# Fitting a helical minibinder to the loops of a STAS/SEC14 domain

How can helices grip a surface made mostly of loops? This site, on a STAS/SEC14 domain-containing protein from Cytophagales, mixes aromatic and aliphatic side chains with charges and exposed backbone. A binder has to cover the greasy parts without stranding polar groups away from water.

The target sequence is: MTKELINPFGRVYLSIKEDSQNRLIYVNWMGYLTEENVKTGAKAYTQALADAGYNCVLNDTRLIIGSWDHSMDWVINEWAPSAAKAGLKRFAMLANPESFGESSASTFLNQLKSFEAKSFDNLETAKKWLAAYSTVK

The starting minibinder, 71 residues long, is: SEEEYKRANNELVDLLLKARDKELIKEFEKIMKEVEAEAKRYGPPSPAFQEKIIKKWKKLSKKVRKVVAAQ

In silico complex, binder last:
Amino acid sequence: MTKELINPFGRVYLSIKEDSQNRLIYVNWMGYLTEENVKTGAKAYTQALADAGYNCVLNDTRLIIGSWDHSMDWVINEWAPSAAKAGLKRFAMLANPESFGESSASTFLNQLKSFEAKSFDNLETAKKWLAAYSTVK
Amino acid sequence: SEEEYKRANNELVDLLLKARDKELIKEFEKIMKEVEAEAKRYGPPSPAFQEKIIKKWKKLSKKVRKVVAAQ
Repeated sequence: MTKELINPFGRVYLSIKEDSQNRLIYVNWMGYLTEENVKTGAKAYTQALADAGYNCVLNDTRLIIGSWDHSMDWVINEWAPSAAKAGLKRFAMLANPESFGESSASTFLNQLKSFEAKSFDNLETAKKWLAAYSTVK
Repeated sequence: SEEEYKRANNELVDLLLKARDKELIKEFEKIMKEVEAEAKRYGPPSPAFQEKIIKKWKKLSKKVRKVVAAQ
């Protein structure tokens, strides 16, 4: 199952895929993200996690252009606790070392306390780490 | 036009993803900050505002194409 969120320019900014084989929600962010995009997207894939009964998210940020630091306070203090309550236990951040998204990802990982999270630059390594911790909820 | 507004944004985003130039991305972010401020204050952008932003996006697209071509 795949859901796509579209910005006012007609461009997909978030793809949400339920990966039943790996029991994870795979999310792929694309382009420049506004505060509203981040809030709407995070709420949407958290609901998808809860509905599927999964505990793992693979959060792909490699195609983000620019910083999403504008949303950091909300993500850390509002979204993360609510996602943990929804069942999120392991969060793999897929980031490009040289992108602006990587700087925001580093800040997020340094401040996050609500669930276990790690950064990866390789999709298969991220999936392997999540597979070690996958549970049915 | 609304179609041209969407197309100008989308073409620039595609170019920025190819170029991966941090300074050009900062220029894009500055324009997007103006777009977001307009939307927050007044809602959907007027045709006049859209035309102003299209000009900025096309000017930046020209710069980004030069960087992509040099790669």

Nothing here was measured in an experiment; structures and binding effects alike are computed predictions.

In the starting model, the binder's first helix meets target Phe9, Arg11, Leu63 and Ile65. Its second helix lies over target Tyr32 and nearby loop residues, and its third reaches target Phe9. A script chooses the mutations, which are all in the binder, and each mutant is compared with the parent sequence, meaning the best design so far.

## Around target Phe9, Arg11 and Tyr32

Binder Lys6 rests against target Phe9, and binder Asp14 forms a salt bridge with target Arg11. Is K6Q+D14L a neutral change for predicted binding? No, it is strongly detrimental. The mutant cannot be placed on the target with confidence. Leucine cannot pair with arginine's charge, which probably contributes, though the two mutations are not tested separately.

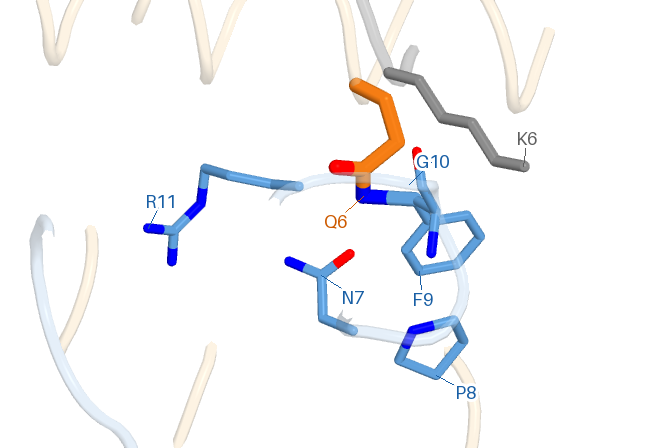
The K6Q site near target Pro8, Phe9 and Arg11, with the old side chain gray, the new one orange and target residues blue. Each close-up shows one of several predicted models, with close polar atoms joined by dashes; the discussion ignores those that don't recur across predictions.

Binder Glu29 lies against target Tyr32 and Gly66 and hydrogen-bonds to the backbone of target Ser67. Is binding gained or reduced with E29I? Neither; the prediction is about unchanged, and the parent sequence stays. Ile29 keeps only the Tyr32 contact, suggesting that good packing on this ring can make the hydrogen bond dispensable.

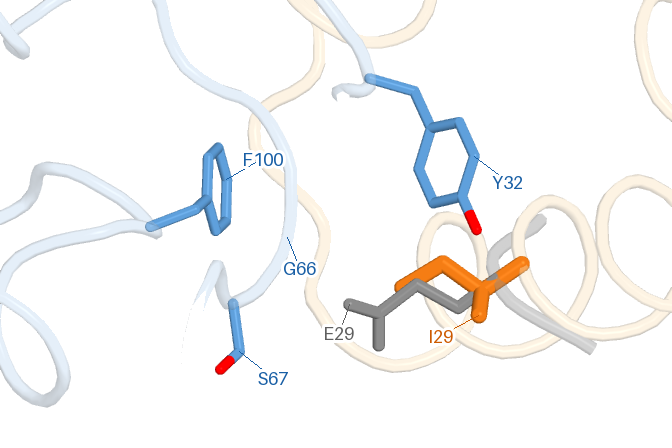
E29I beside target Tyr32, Gly66 and Ser67.

Binder Asn9 touches target Phe9, while Arg20, in a binder loop, just grazes target Asn96. Is N9L+R20H worse at binding than the parent sequence? Yes, it is predicted to be worse. Leu9 still meets the ring, His20 has no lasting partner, and binder Glu29 comes away from target Tyr32. That distant loss may reflect a shift in how the binder sits.

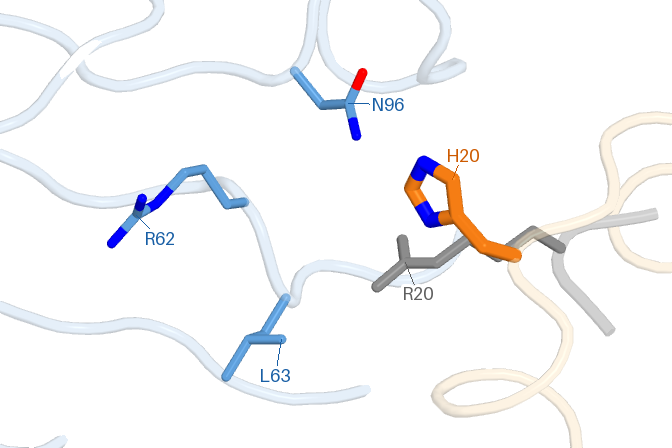
R20H with target Arg62, Leu63 and Asn96.

D14N+M32L changes the aspartate paired with target Arg11 and a methionine that spans target Phe9 and Tyr32. Is this mutant going to bind worse? Yes, far worse by prediction. No reliable bound arrangement emerges. Both mutations look conservative, but one removes a charge and the other trades a flexible chain for a branched one; either or both could be responsible.

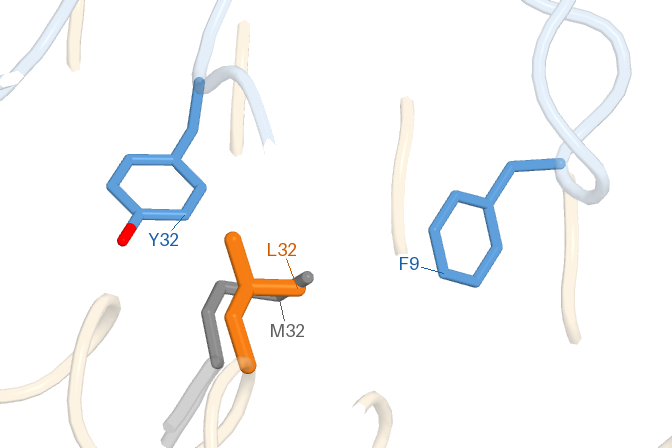
M32L beside target Phe9 and Tyr32.

Binder Trp57 reaches from the third helix to target Phe9. Is D14Y+W57L, which replaces it along with the aspartate facing target Arg11, neutral for binding? No, the computed effect is severely detrimental. The pose is too uncertain to show new contacts. Losing a charge pair and a broad aromatic surface together plausibly leaves this target loop poorly held.

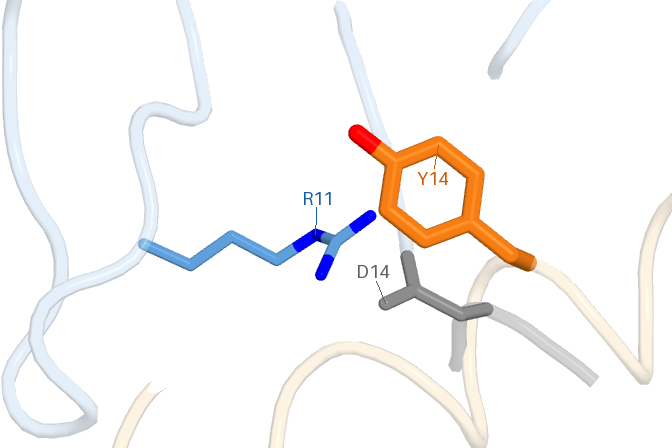
D14Y near target Arg11, with the mutant laid onto the earlier design's pose.

K6E+E29A reverses a charge beside target Phe9 and trims the glutamate that meets target Tyr32, Gly66 and Ser67. Is predicted binding gained or reduced? Reduced. Binder Glu6 still touches Phe9, but Ala29 hardly reaches Tyr32. Since isoleucine is tolerated at position 29, lost packing is a reasonable explanation, although the charge reversal may also count.

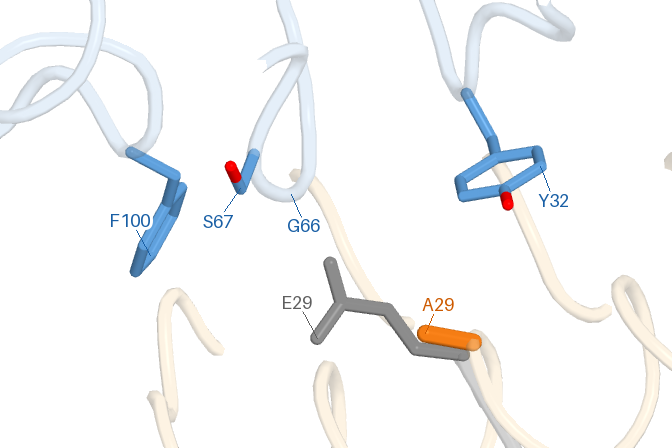
E29A with target Tyr32, Gly66 and Ser67.

Binder Met32 contacts target Phe9 and Tyr32. A helical turn away, Glu36 hydrogen-bonds to that tyrosine and leans on both it and target Thr34. Does M32R+E36M bind less well than the parent sequence? Yes, it is predicted to be much worse. The model finds no dependable pose. Putting a charge against aromatic rings and removing a neighboring hydrogen bond could each be costly.

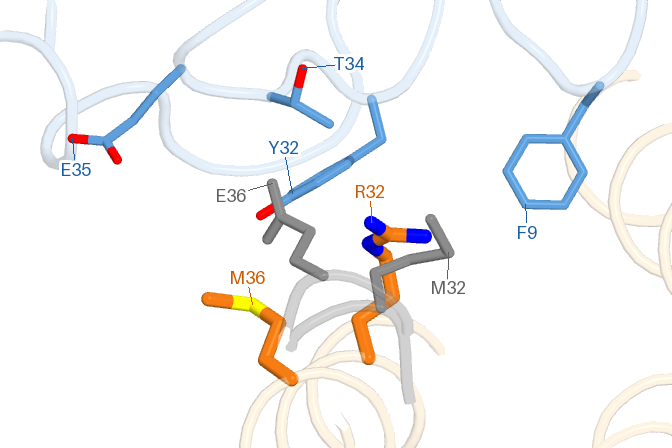
M32R+E36M facing target Phe9, Tyr32, Thr34 and Glu35.

K6A+D14N shortens the lysine on target Phe9 and neutralizes the partner of target Arg11. Is this mutant expected to bind worse? Yes, worse. Binder Ala6 keeps the ring contact, and Asn14 offers Arg11 a hydrogen bond, probably a weaker substitute for the salt bridge. Because this mutant retains a pose, D14N alone seems insufficient to explain the larger loss with D14N+M32L.

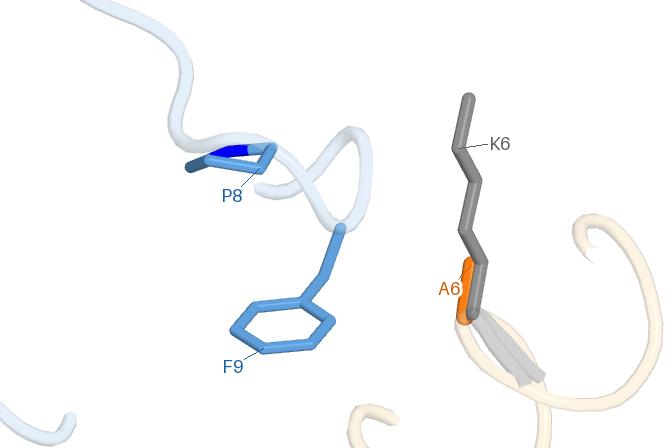
K6A beside target Pro8 and Phe9.

E29D keeps the charge of the binder glutamate that touches target Tyr32, Gly66 and Ser67, but removes a methylene group. Is that neutral for binding? No, it is predicted to be detrimental. Asp29 only brushes those residues. Set beside the isoleucine result, this suggests that effective packing matters more here than negative charge.

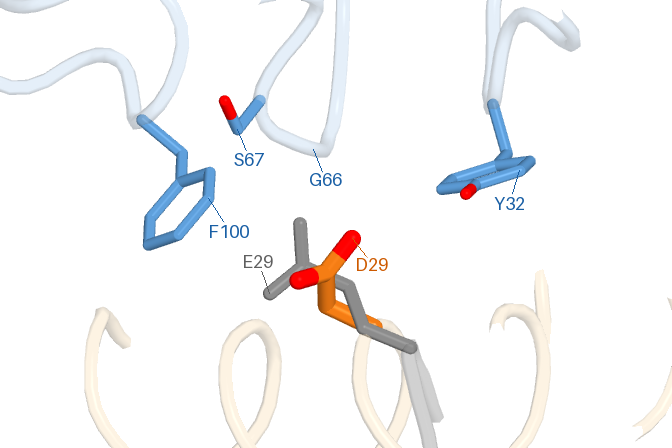
E29D with target Tyr32, Gly66 and Ser67.

## The binder helices around the aromatic patch

Binder Arg41, in the second helix, has no persistent contact with the target. Is binding gained or reduced with R41K? Neither; it is computed to be about the same, and the parent sequence is retained. Lys41 also finds no steady partner, as seems reasonable for a like-charged swap outside the interface.

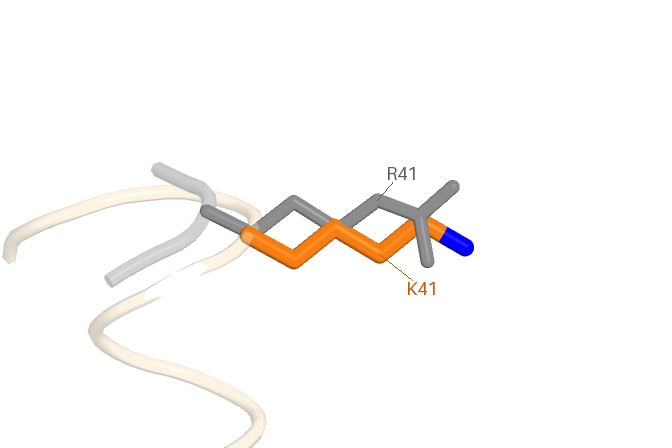
R41K, with no target residue near enough to draw.

Binder Tyr5 lies against target Phe9, and binder Asp14 pairs with target Arg11. Is Y5F+D14P a poorer binder than the parent sequence? Yes, poorer in the prediction. Phe5 preserves the ring contact, Pro14 scarcely meets Arg11, and binder Arg20 gains a salt bridge to target Glu98. The new bridge apparently fails to offset the costs, which may include the lost charge pair and proline's strain on a helix.

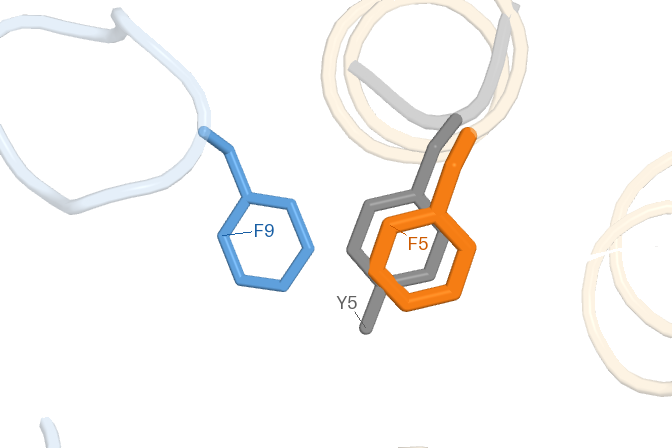
Y5F beside target Phe9.

Binder Ile53 sits in the third helix and makes no regular target contact. Is I53M going to bind worse? No, it is predicted to bind better, and it becomes the parent sequence. Met53 makes no regular target contact either, so the contacts do not explain the gain. One possibility is altered packing near binder Trp57, a turn away.

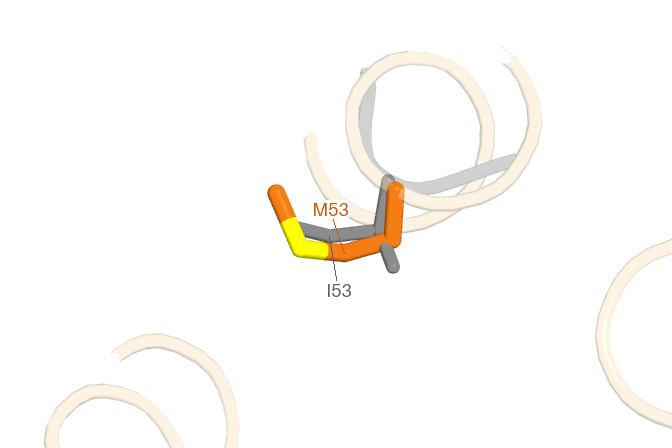
I53M, with no target residue close enough to show.

Binder Asn9 contacts target Phe9, while binder Glu36 hydrogen-bonds to target Tyr32 and touches target Thr34. Is adding aromatic rings through N9F+E36W neutral for binding? No, the modelled effect is detrimental. The binder's new phenylalanine meets target Phe9, and Trp36 spreads over target Phe9, Tyr32 and Thr34 without the hydrogen bond. The added bulk may fit less well than the smaller polar groups.

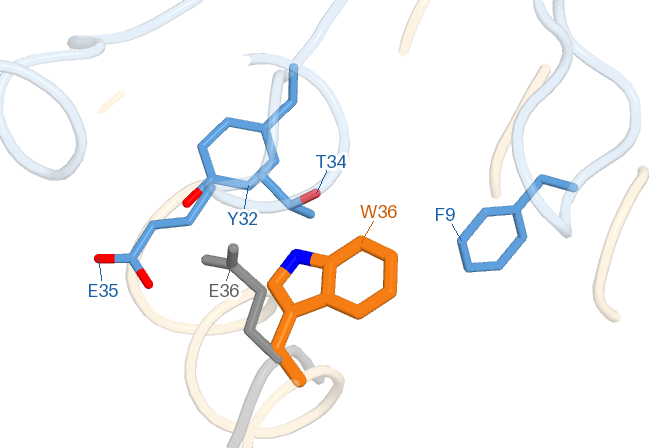
E36W with target Phe9, Tyr32, Thr34 and Glu35.

## The first helix and target Leu63 and Ile65

Binder Leu16 nestles against target Ile65. Is binding gained or reduced with L16W? Reduced, according to the prediction. Trp16 still touches Ile65, but a backbone hydrogen bond that links binder Asn10 to target Arg11 in the parent sequence disappears. The larger ring may nudge the first helix out of position.

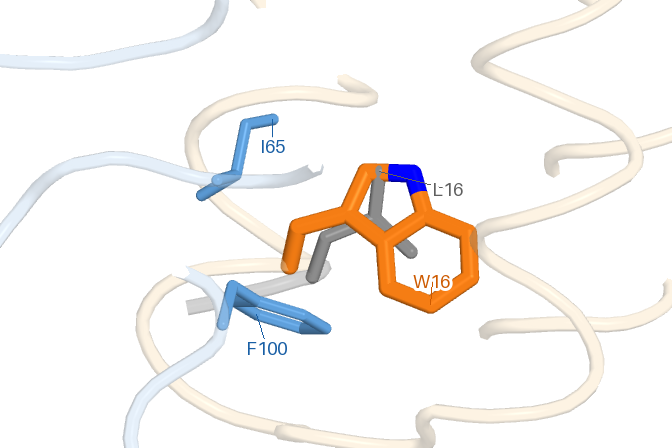
L16W near target Ile65 and Phe100.

Besides that bond, binder Asn10 rests on target Arg11 and hydrogen-bonds to the backbone of target Phe9. Binder Leu17 covers target Leu63 and Ile65. Is N10E+L17E worse at binding than the parent sequence? Yes, it is predicted to be far worse. Both glutamates form salt bridges with Arg11, but the hydrogen bonds and nonpolar packing vanish, as does a bridge between binder Lys40 and target Glu35. Crowding acids around one arginine seems poor compensation.

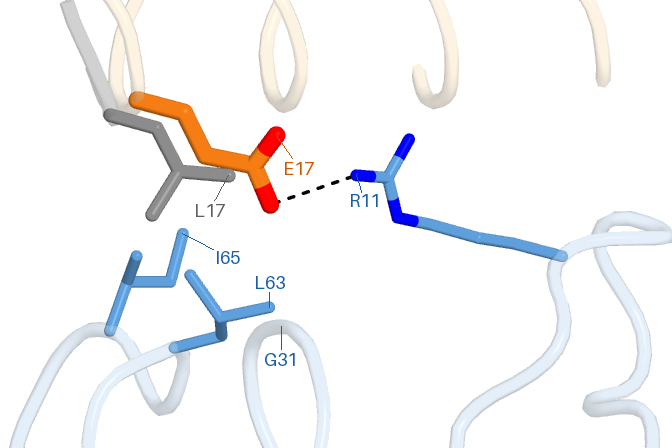
L17E among target Arg11, Gly31, Leu63 and Ile65.

Binder Leu12 and Ala19 belong to the first helix, and neither consistently touches the target. Is L12V+A19S expected to bind worse? No, better, and both mutations join I53M in the parent sequence. Neither new residue gains a steady target contact, while binder Val13 leaves target Arg11 and binder Lys40 loses its bridge to target Glu35. These contacts do not account for the improvement, and neither mutation can be credited alone.

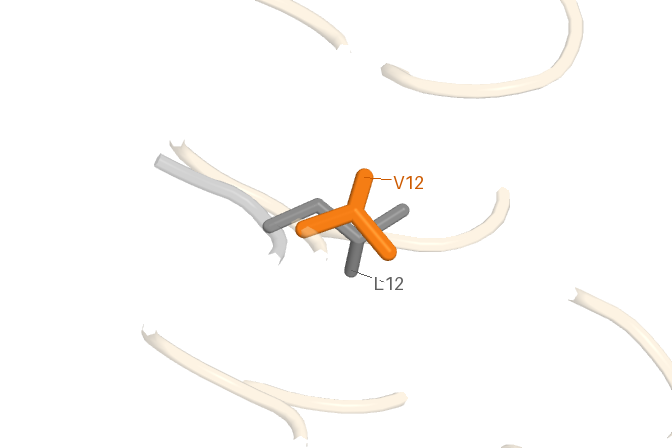
L12V, with no target residue within drawing distance.

## The edges of the interface

Binder Asn9 sits against target Phe9, and binder Arg20 now skims target Arg62 and Asn96. Is N9L+R20P neutral as far as binding goes? No, it is predicted to be highly detrimental. Leu9 keeps its ring contact and Pro20 meets target Phe100. Binder Val13 regains target Arg11, but binder Met32 loses target Phe9. Proline may reshape the loop, although N9L also appears in an earlier weakened mutant and could share responsibility.

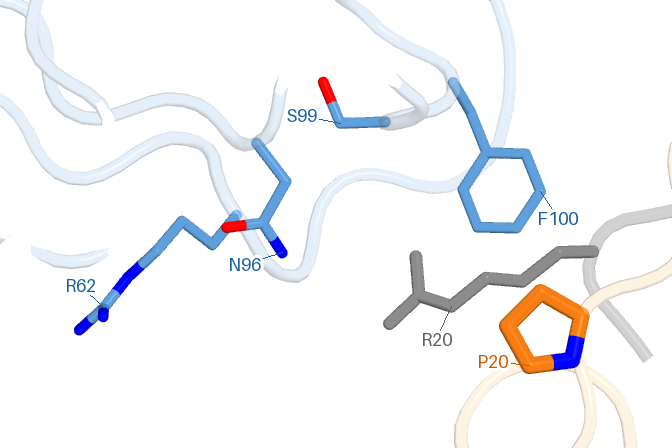
R20P with target Arg62, Asn96, Ser99 and Phe100.

Binder Lys6 touches target Phe9, while binder Glu36 hydrogen-bonds to target Tyr32 and rests on target Thr34. Is binding gained or reduced with K6A+E36Q? Neither; predicted binding is comparable, so the parent sequence stays. Ala6 and Gln36 keep the packing, the hydrogen bond goes, and binder Lys40 regains its bridge to target Glu35. The bond may be dispensable, or the bridge may compensate for it.

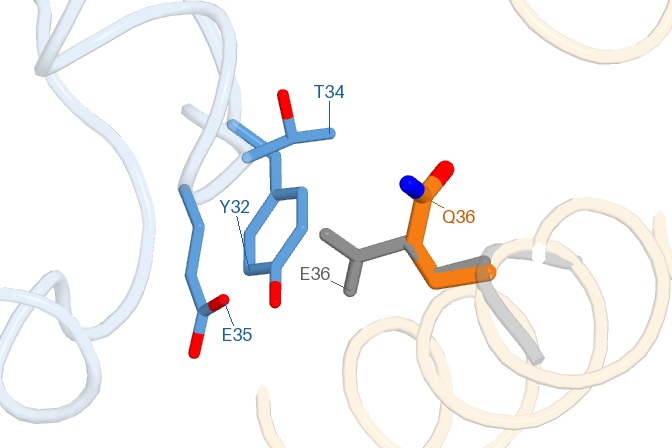
E36Q beside target Tyr32, Thr34 and Glu35.

## The interface as a whole

The best design carries L12V+A19S+I53M. Its interface is modelled with confidence, and it is predicted to bind far better than the starting design.

Its sequence is: SEEEYKRANNEVVDLLLKSRDKELIKEFEKIMKEVEAEAKRYGPPSPAFQEKMIKKWKKLSKKVRKVVAAQ

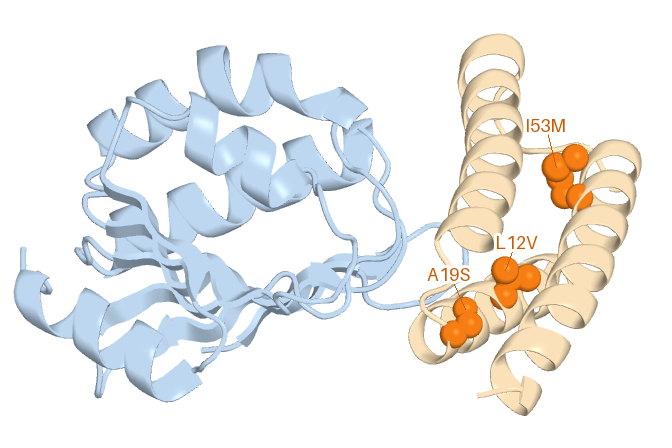
The final complex, with the target pale blue, the binder pale orange and side chains that differ from the start as orange spheres.

What does this target want from a binder? The predictions favor a close fit around its nonpolar loop residues. Binder Tyr5, Lys6, Asn9, Met32 and Trp57 surround target Phe9. Binder Val13, Leu16 and Leu17 cover target Ile65, with Leu17 also reaching target Leu63. Binder Phe28, Glu29 and Met32 lie against target Tyr32.

Among the binder's polar positions, the predictions favor aspartate at 14 for target Arg11: every mutant lacking it fares worse, though each also carries another mutation. The best design keeps Asn10 for its bond to the target backbone. Position 29 appears to need a side chain that packs against target Tyr32, as glutamate and isoleucine do. Alanine at 6 and glutamine at 36 are tolerated together.

The predictions disfavor aspartate at binder position 29 and tryptophan at 16. Paired mutations also caution against charges at 17 or 32, large nonpolar residues at 9 or 36, and proline at 14 or 20. The predicted gains all come from positions without steady target contact, so the favored approach is to preserve the binding face and explore modest changes in the helices that support it.